Designing a minibinder for a Lactobacillaceae sugar-phosphatase

An isoleucine near the N terminus of our target, a sugar-phosphatase from Lactobacillaceae, offers a binder a greasy side chain on a loop. Our starting design, a helical minibinder of 68 residues, gathers around it. Every structure and every effect on binding here comes from computation rather than experiment.

Target: MAISIKLVAIDIDGTLVNSDKQLTPAVKNAIVAAKKAGVKVVICSGRPFSGVKPLLEELNLMNQSDQYAVCFGGAMVQSTDGKVIDLKAISYKNYQDLELLARKKNLHFHAISQDKIFTSNRDIGHYTVYESRLVNLEIFYRTPEELSEEKLVKAMFIDDSKKLDEAMKDWADFAEFEDEVTFTKSAPFYLEANAKGVNKAAALKILAEHLQLKVSEIMAIGDEGNDLSMIEYAGLGVAMGNAIPAVKAAANVETQDNDHDGVAEAINKYILHAEAKA

Starting design: SDDDDLEEDREFLLNVFKDMTPAGRRSFFKNFGLSDALLDKLFGRDYTVEEFKEVLKDPEFMAEVRKN

A model of the two together, with the target as the first chain:
């Protein structure tokens, strides 16, 4: 076929997994069949790779030089065997200045690489330990000087919500970074700093270029606001039945919700060409 | 063969077309490098599946889409 989908990008929560956070046999079988047909199946997630890895293992996509994942919401594009294709890192200078700001504000602070959490705090913050458990990454004490050669994906101000909110009242101190850094309040106790330009579409565009794919050969499946960019970018954007209205409006087609194997339906219809016979 | 590939391409395009809204169809086919004039001609109105099947028989249309 001269016209076909050659890559499918799939979000995890509300898309790949059901409401019980499980990968159903129907979705797994469709993905395995798509891989056998030569289609790249790419998980696109806000999670670090450590949080994507169990699903990649279950799907038989782990540890392969020609299989890929998008991690950290688009900041990291990598093969599943660990080779970095693209990284939108915080500059070392911005890391140093953000760490200094955290010290001035008396806030706990850490930075995250591809596979490690680094903190300069001698008294490790409660929410650094919480983050470590959540994303399954170990914590390393490092001085800022020891990180000069590290590639840092993001930095986080992480403390009691009252302390964090009080520090944020002087937003001018954070705003000076906004030419190069995007801040996101992802929880009451998290203020995250990422390199500017991080999103799932930008990551997929880089991966498509790396694989020499045309946008018309890309399908994307998602449900939430952080999927909107990749739904709009892909040649075939697919909204889950449980998607927010903005995602449904941006998509080319809709599929079933995540509790009715919507990912499997989309793959079967548009990649495997198994017509809806029932 | 090239004839089998052409029929498979027609079947794929018909399969995605029938599930899309008119706006979704225009957005999808824009990615194949079609001119705005052709997009306006083909997707400026609601085509039926049967009418689009006739568009897929046009060898000039198929040649444009297939060179994407």
């Amino acid at each position: 076929m001269a016209i076909s989908i050659k890559l499918v990008a799939i979000d995890i929560d509300g898309t790949l997994v059901n409401s019980d956070k499980q990968l159903t046999p129907a979705v797994k079988n469709a993905i395995v069949a798509a891989k056998k047909a030569g289609v790249k199946v790419v998980i696109c997630s806000g999670r670090p790779f450590s949080g994507v890895k169990p699903l990649l293992e279950e799907l038989n996509l782990m540890n392969q030089s020609d299989q890929y994942a998008v991690c950290f919401g688009g900041a990291m594009v990598q093969s599943t065997d660990g080779k970095v294709i693209d990284l939108k890192a915080i500059s070392y200078k911005n890391y140093q200045d953000l760490e200094l700001l955290a010290r001035k504000k008396n806030l706990h602070f850490h930075a995250i690489s591809q596979d490690k959490i680094f903190t300069s705090n001698r008294d490790i913050g409660h929410y650094t330990v919480y983050e470590s458990r959540l994303v399954n990454l170990e914590i390393f004490y490092r001085t800022p000087e020891e990180l000069s050669e590290e590639k840092l994906v993001k930095a986080m101000f992480i403390d009691d919500s009252k302390k964090l909110d009080e520090a944020m009242k002087d937003w001018a101190d954070f705003a000076e970074f906004e030419d190069e850094v995007t801040f996101t309040k992802s929880a009451p106790f998290y203020l995250e700093a990422n390199a500017k330009g991080v999103n799932k579409a930008a990551a997929l565009k880089i991966l498509a270029e790396h694989l020499q794919l045309k946008v018309s050969e890309i399908m994307a499946i998602g449900d939430e606001g952080n999927d909107l960019s990749m739904i709009e970018y892909a040649g075939l954007g697919v909204a889950m039945g449980n998607a927010i209205p903005a995602v449904k409006a941006a998509a080319n087609v809709e599929t079933q919700d995540n509790d009715h194997d919507g990912v499997a339906e989309a793959i079967n219809k548009y990649i495997l060409h198994a017509e809806a016979k029932a | 063969s090239d004839d089998d590939d052409l029929e498979e391409d027609r079947e794929f395009l018909l399969n995605v077309f029938k599930d899309m809204t008119p706006a979704g169809r225009r957005s999808f086919f824009k990615n194949f490098g079609l001119s705005d004039a052709l997009l306006d001609k083909l997707f400026g109105r609601d085509y039926t599946v049967e009418e689009f099947k006739e568009v897929l028989k046009d060898p000039e249309f198929m040649a444009e889409v297939r060179k994407n």

That isoleucine is target I3, and it meets binder D9, F12 and L13 from helix 1, F32 from helix 2, and V65 and R66 from helix 5. Further along, helix 1 reaches target K269 and Y270, while helix 2 lies against target V215, S216, G235 and L236. All mutations are in the binder, each made on the running best.

Is E11M/N15V favourable or unfavourable for binding? Favourable, by prediction. In helix 1, E11 has no lasting partner, whereas methionine rests on target A276. N15 only grazes target K269 and Y270, whereas valine settles against both, and binder F12 now reaches that tyrosine too. Nonpolar side chains plausibly suit this patch of methyl group, aromatic ring and lysine stalk, though we cannot divide the credit. Both mutations carry forward.

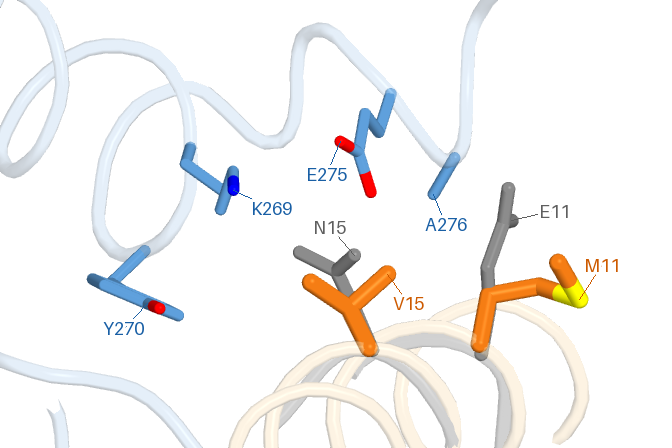
E11M and N15V beside target K269, Y270, E275 and A276, with old side chains gray, new ones orange and target residues blue. The close-ups each come from a single predicted structure, whose polar contacts are dashed; the discussion ignores those that don't recur across predictions.

True or false: F28V/F32T favours binding? False; predicted binding falls sharply. In helix 2, F28 lies against target G235 and L236, and F32 against target I3 and S216. With both rings replaced by short, branched side chains, the binder cannot be placed reliably. Lost nonpolar coverage is a reasonable guess, but we have no new contacts to inspect.

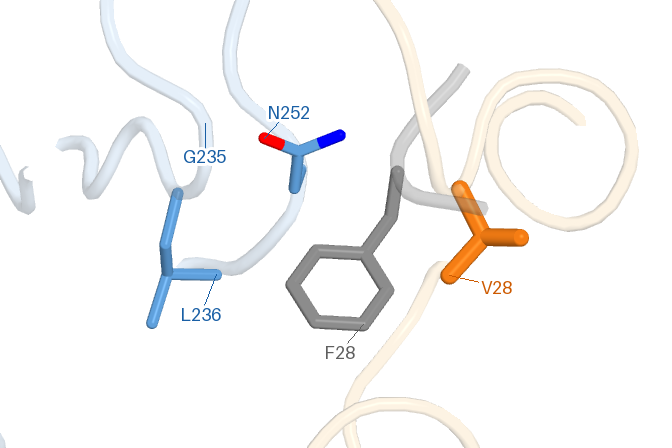
F28V with target G235, L236 and N252.

Is the M11F/F32K design worse at binding than the running best? Yes, it is predicted to be far worse. F11 keeps target A276 and adds E275, but K32 keeps only target S216 and loses I3. Binder F12 also leaves target I5, and binder V15 leaves target Y270. A charge may be unwelcome beside the isoleucine, or the new ring may displace helix 1.

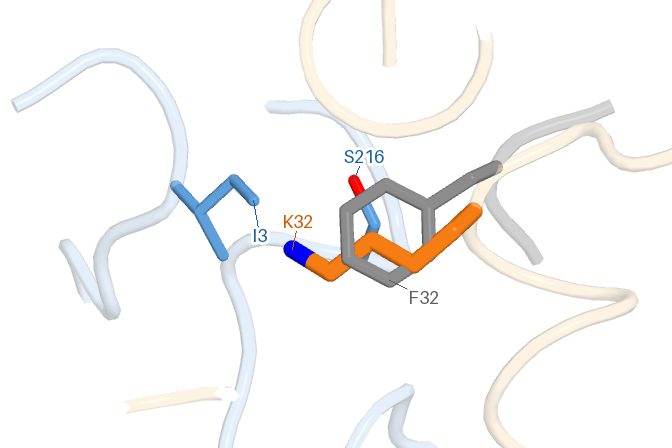
F32K with target I3 and S216.

Suppose we can afford only designs that improve binding. Does F12T/N68Q qualify? It doesn't; computed binding drops steeply. F12 spans target I3, I5, Y270 and H273, while threonine reaches only I3, and binder D9 loses its hydrogen bond to that residue's backbone. At the binder's tail, Q68 preserves the backbone hydrogen bond to target K214, so suspicion falls on the missing ring.

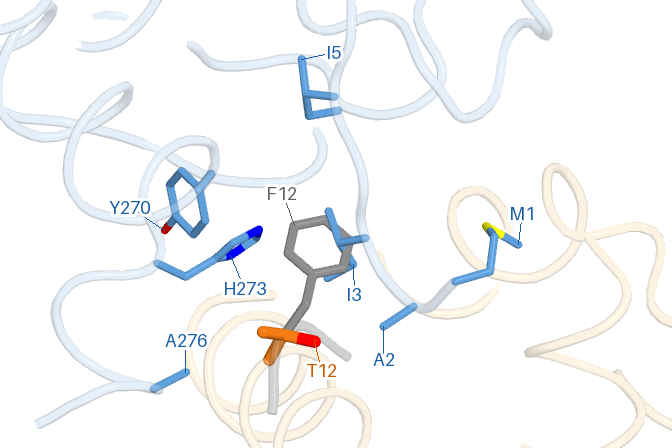
F12T with target residues including I3, I5, Y270 and H273.

Would you call D19G/F32Y favourable or unfavourable? Unfavourable, in the model. D19, in helix 1, forms a salt bridge with target K269 and a hydrogen bond with target Y270, and glycine gives up both. Y32 touches target I3 and S216 just as phenylalanine does, which makes the lost carboxylate the likelier cause.

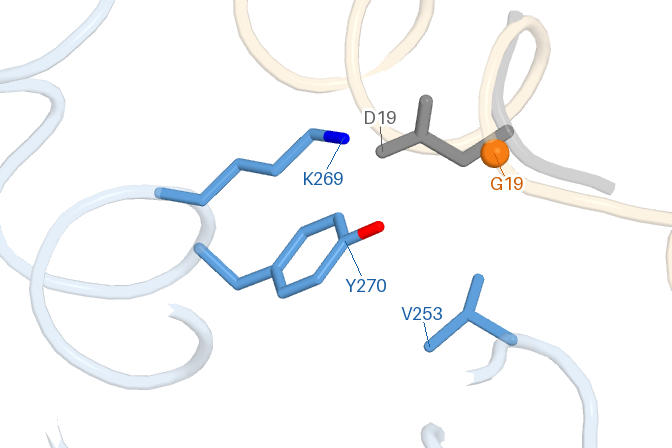
D19G with target V253, K269 and Y270.

D9E/F28L improves on the running best: true or false? False; it is expected to bind far less well, and no trustworthy arrangement emerges. D9 hydrogen-bonds to the backbone of target A2 and I3, a fit that the longer glutamate might overshoot. Leucine stays greasy but lacks the flat face that F28 presents to target G235 and L236. Either change could be responsible.

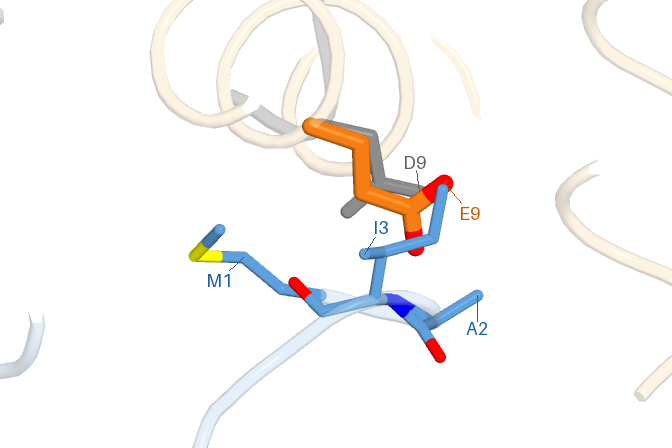
D9E, laid onto the earlier design's pose, with target M1, A2 and I3.

Does G24N/F28H bind worse than the running best? Yes, much worse by prediction, and its position on the target is uncertain. G24, in helix 2, makes a backbone hydrogen bond to target N252, so an added side chain might crowd that approach. Histidine keeps a ring at position 28, but brings polar nitrogens to a spot beside target L236.

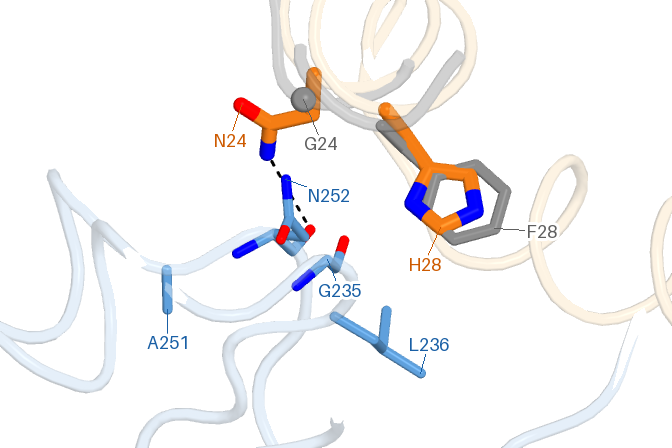
G24N and F28H with target G235, L236, A251 and N252.

Does E8Y/F28T earn a place in our budget? No; modelled binding is far weaker, with no dependable complex to examine. E8, in helix 1, leans on target M1, and tyrosine adds bulk there. Threonine removes the ring beside target G235 and L236. Designs lacking F28 keep losing their placement, which is suggestive, although each carries a second mutation.

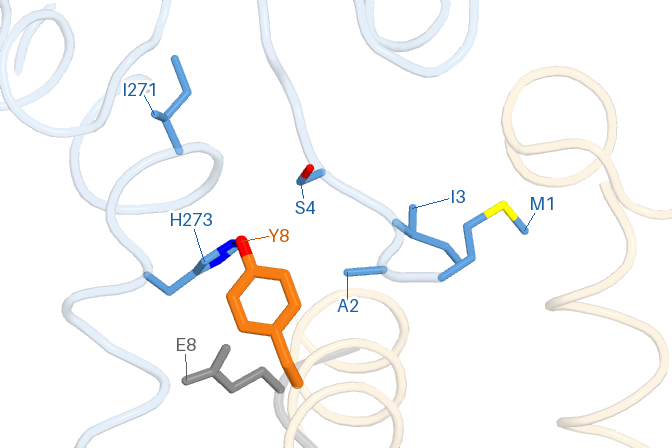
E8Y with target M1, A2, I3, S4, I271 and H273.

Is M11L/F12S favourable or unfavourable? The prediction is unfavourable. Leucine keeps methionine's contact with target A276, but serine merely skims the area around target I3 and H273 that F12 fills. As with threonine at position 12, binder D9 loses its hydrogen bond to target I3 and binder V15 leaves target Y270. The ring may therefore help seat its neighbours.

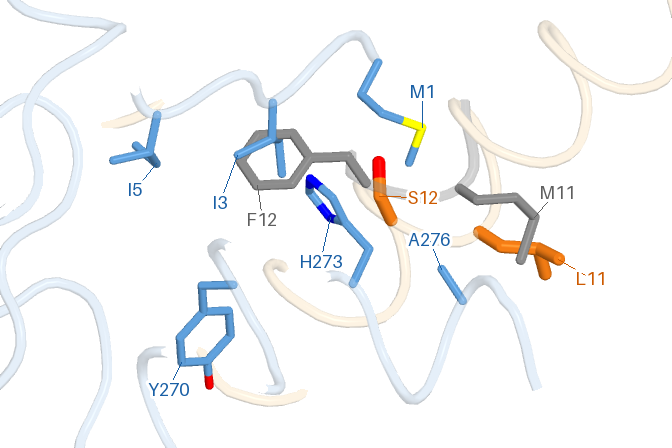
M11L and F12S with target M1, I3, I5, Y270, H273 and A276.

True or false: V16A/T21I strengthens binding? False; the computed loss is large. V16, in helix 1, presses against target Y270, which alanine hardly reaches. Loop position 21 only brushes target N252 before and after. Binder V15 also loses target Y270, and binder N31 loses target S216. Loosened packing around the tyrosine seems the best explanation.

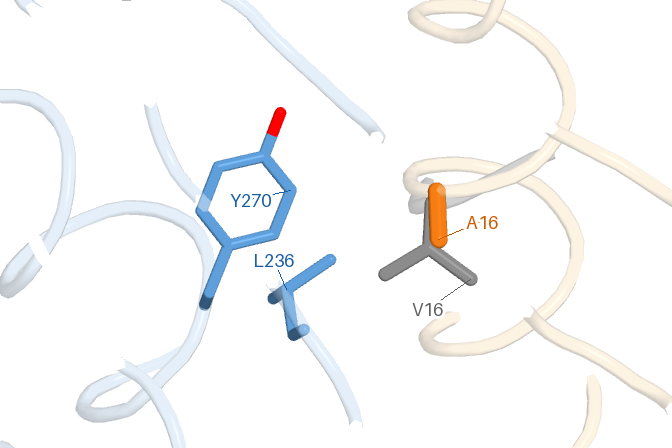
V16A with target L236 and Y270.

Is the N31K/F32Q design worse than the running best? No, it is predicted to bind better. N31, in helix 2, rests on target V215 and S216. Lysine lies along target V215, A234 and G235 and hydrogen-bonds to the backbone of E232, Y233 and A234. A target helix ends there, and its exposed carbonyls should welcome a positive charge. That gain apparently outweighs Q32's faint contact with target I3 and S216, and binder F12's loss of target I5. Both mutations join the running best.

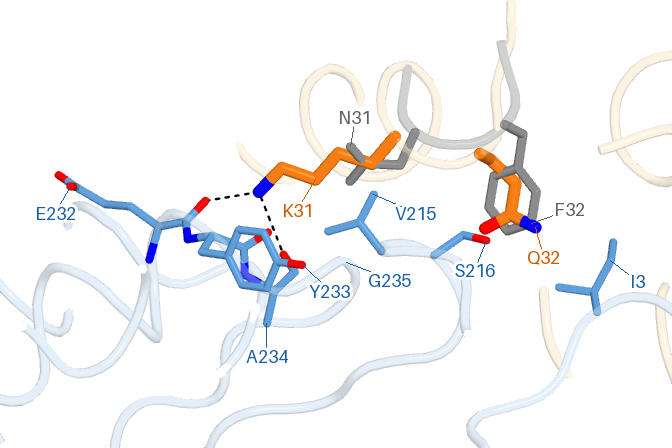
N31K and F32Q with target I3, V215, S216 and E232 through G235.

If we pay only for improvements, does V15N/F28Y qualify? It doesn't; predicted binding goes down. Asparagine trades valine's packing against target K269 and Y270 for a hydrogen bond to the K269 backbone. Y28 keeps target L236 and adds G235. Lost packing at position 15 or the extra hydroxyl at 28 could account for the decline.

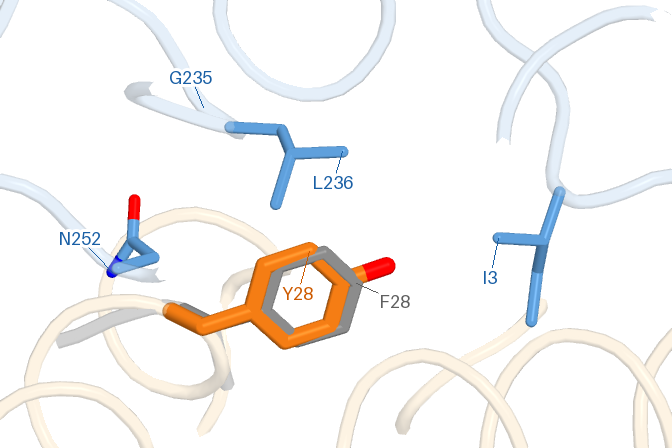
F28Y with target I3, G235, L236 and N252.

Which is K31E/V65E, favourable or unfavourable? Strongly unfavourable in the calculation, which finds no convincing way to seat the binder. Glutamate cannot donate K31's hydrogen bonds to the target backbone at E232 through A234, and may be repelled there. In helix 5, V65E puts a charge where valine touches target I3. Both changes plausibly hurt.

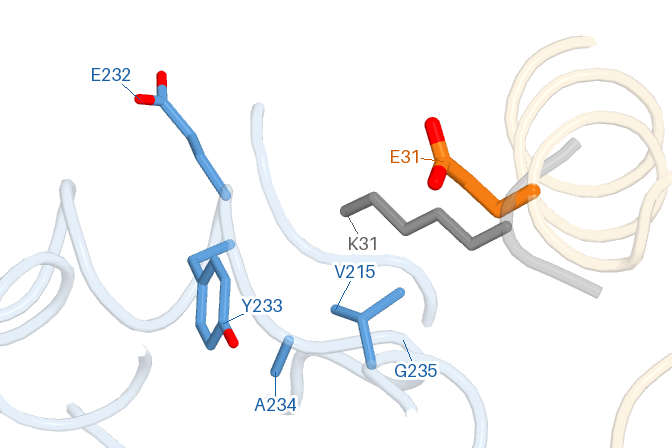
K31E with target V215 and E232 through G235.

True or false: K31V/Q32Y favours binding? False; it is expected to weaken it. V31 touches target V215, S216 and G235, and Y32 restores the packing on target I3 and S216 that glutamine scarcely offers. Lysine's hydrogen bonds are gone, however, and the new packing seems not to repay them.

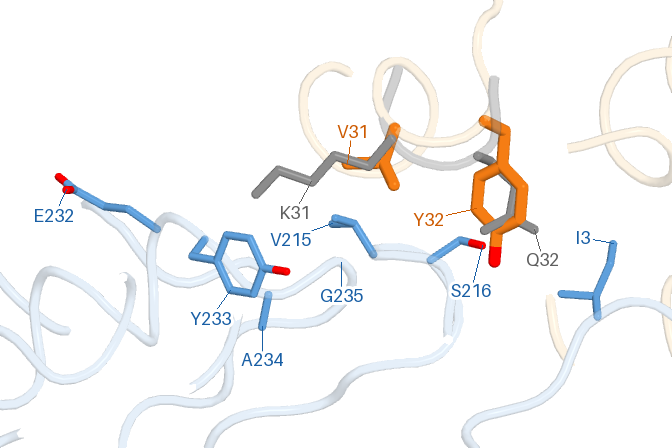
K31V and Q32Y with target I3, V215, S216 and E232 through G235.

Would D9S/Y47I qualify for our budget? It wouldn't; predicted binding is about level. Serine gives up D9's contacts with target M1 and A2 but keeps the hydrogen bond to the I3 backbone. Binder D5 and E8 pick up target A2, perhaps compensating. Loop position 47 has no lasting contact with the target in either form. Neither mutation is kept.

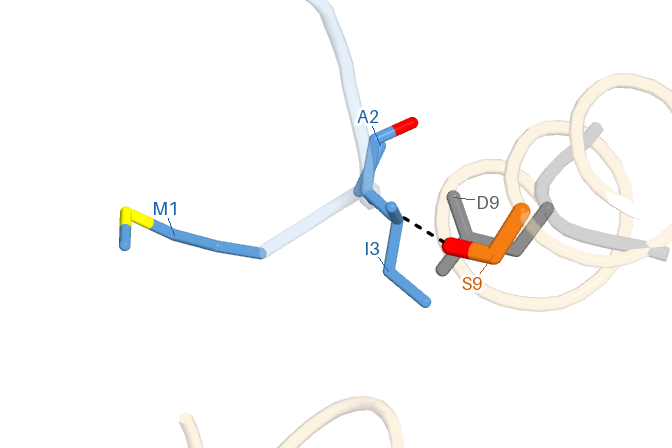
D9S with target M1, A2 and I3.

The best design overall is E11M/N15V/N31K/F32Q, predicted with a confident interface to bind far better than the start.

Final design: SDDDDLEEDRMFLLVVFKDMTPAGRRSFFKKQGLSDALLDKLFGRDYTVEEFKEVLKDPEFMAEVRKN

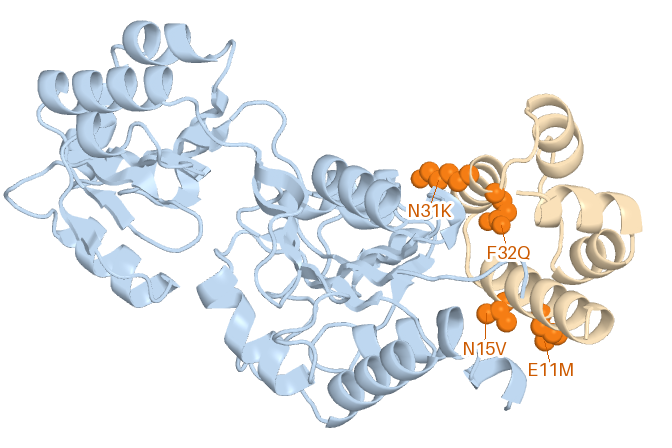
The final complex, with the target pale blue, the binder pale orange and side chains that differ from the start as orange spheres.

So what does this target want? Because the mutations come in pairs, each preference is an inference. On binder helix 1, the predictions favour phenylalanine at 12 to bridge target I3, Y270 and H273, valines at 15 and 16 against target Y270, and aspartate at 19 to pair with target K269. Methionine suits position 11, while position 9 accepts aspartate or serine, each bonding to the backbone of target I3.

On helix 2, they favour glycine at 24 beside target N252, phenylalanine at 28 against target L236, and lysine at 31 to reach the target backbone at E232 through A234. With that lysine present, position 32 can do without a ring. They disfavour shrinking binder positions 12, 16 or 28, removing the carboxylate at 19, and placing acids at 31 and 65.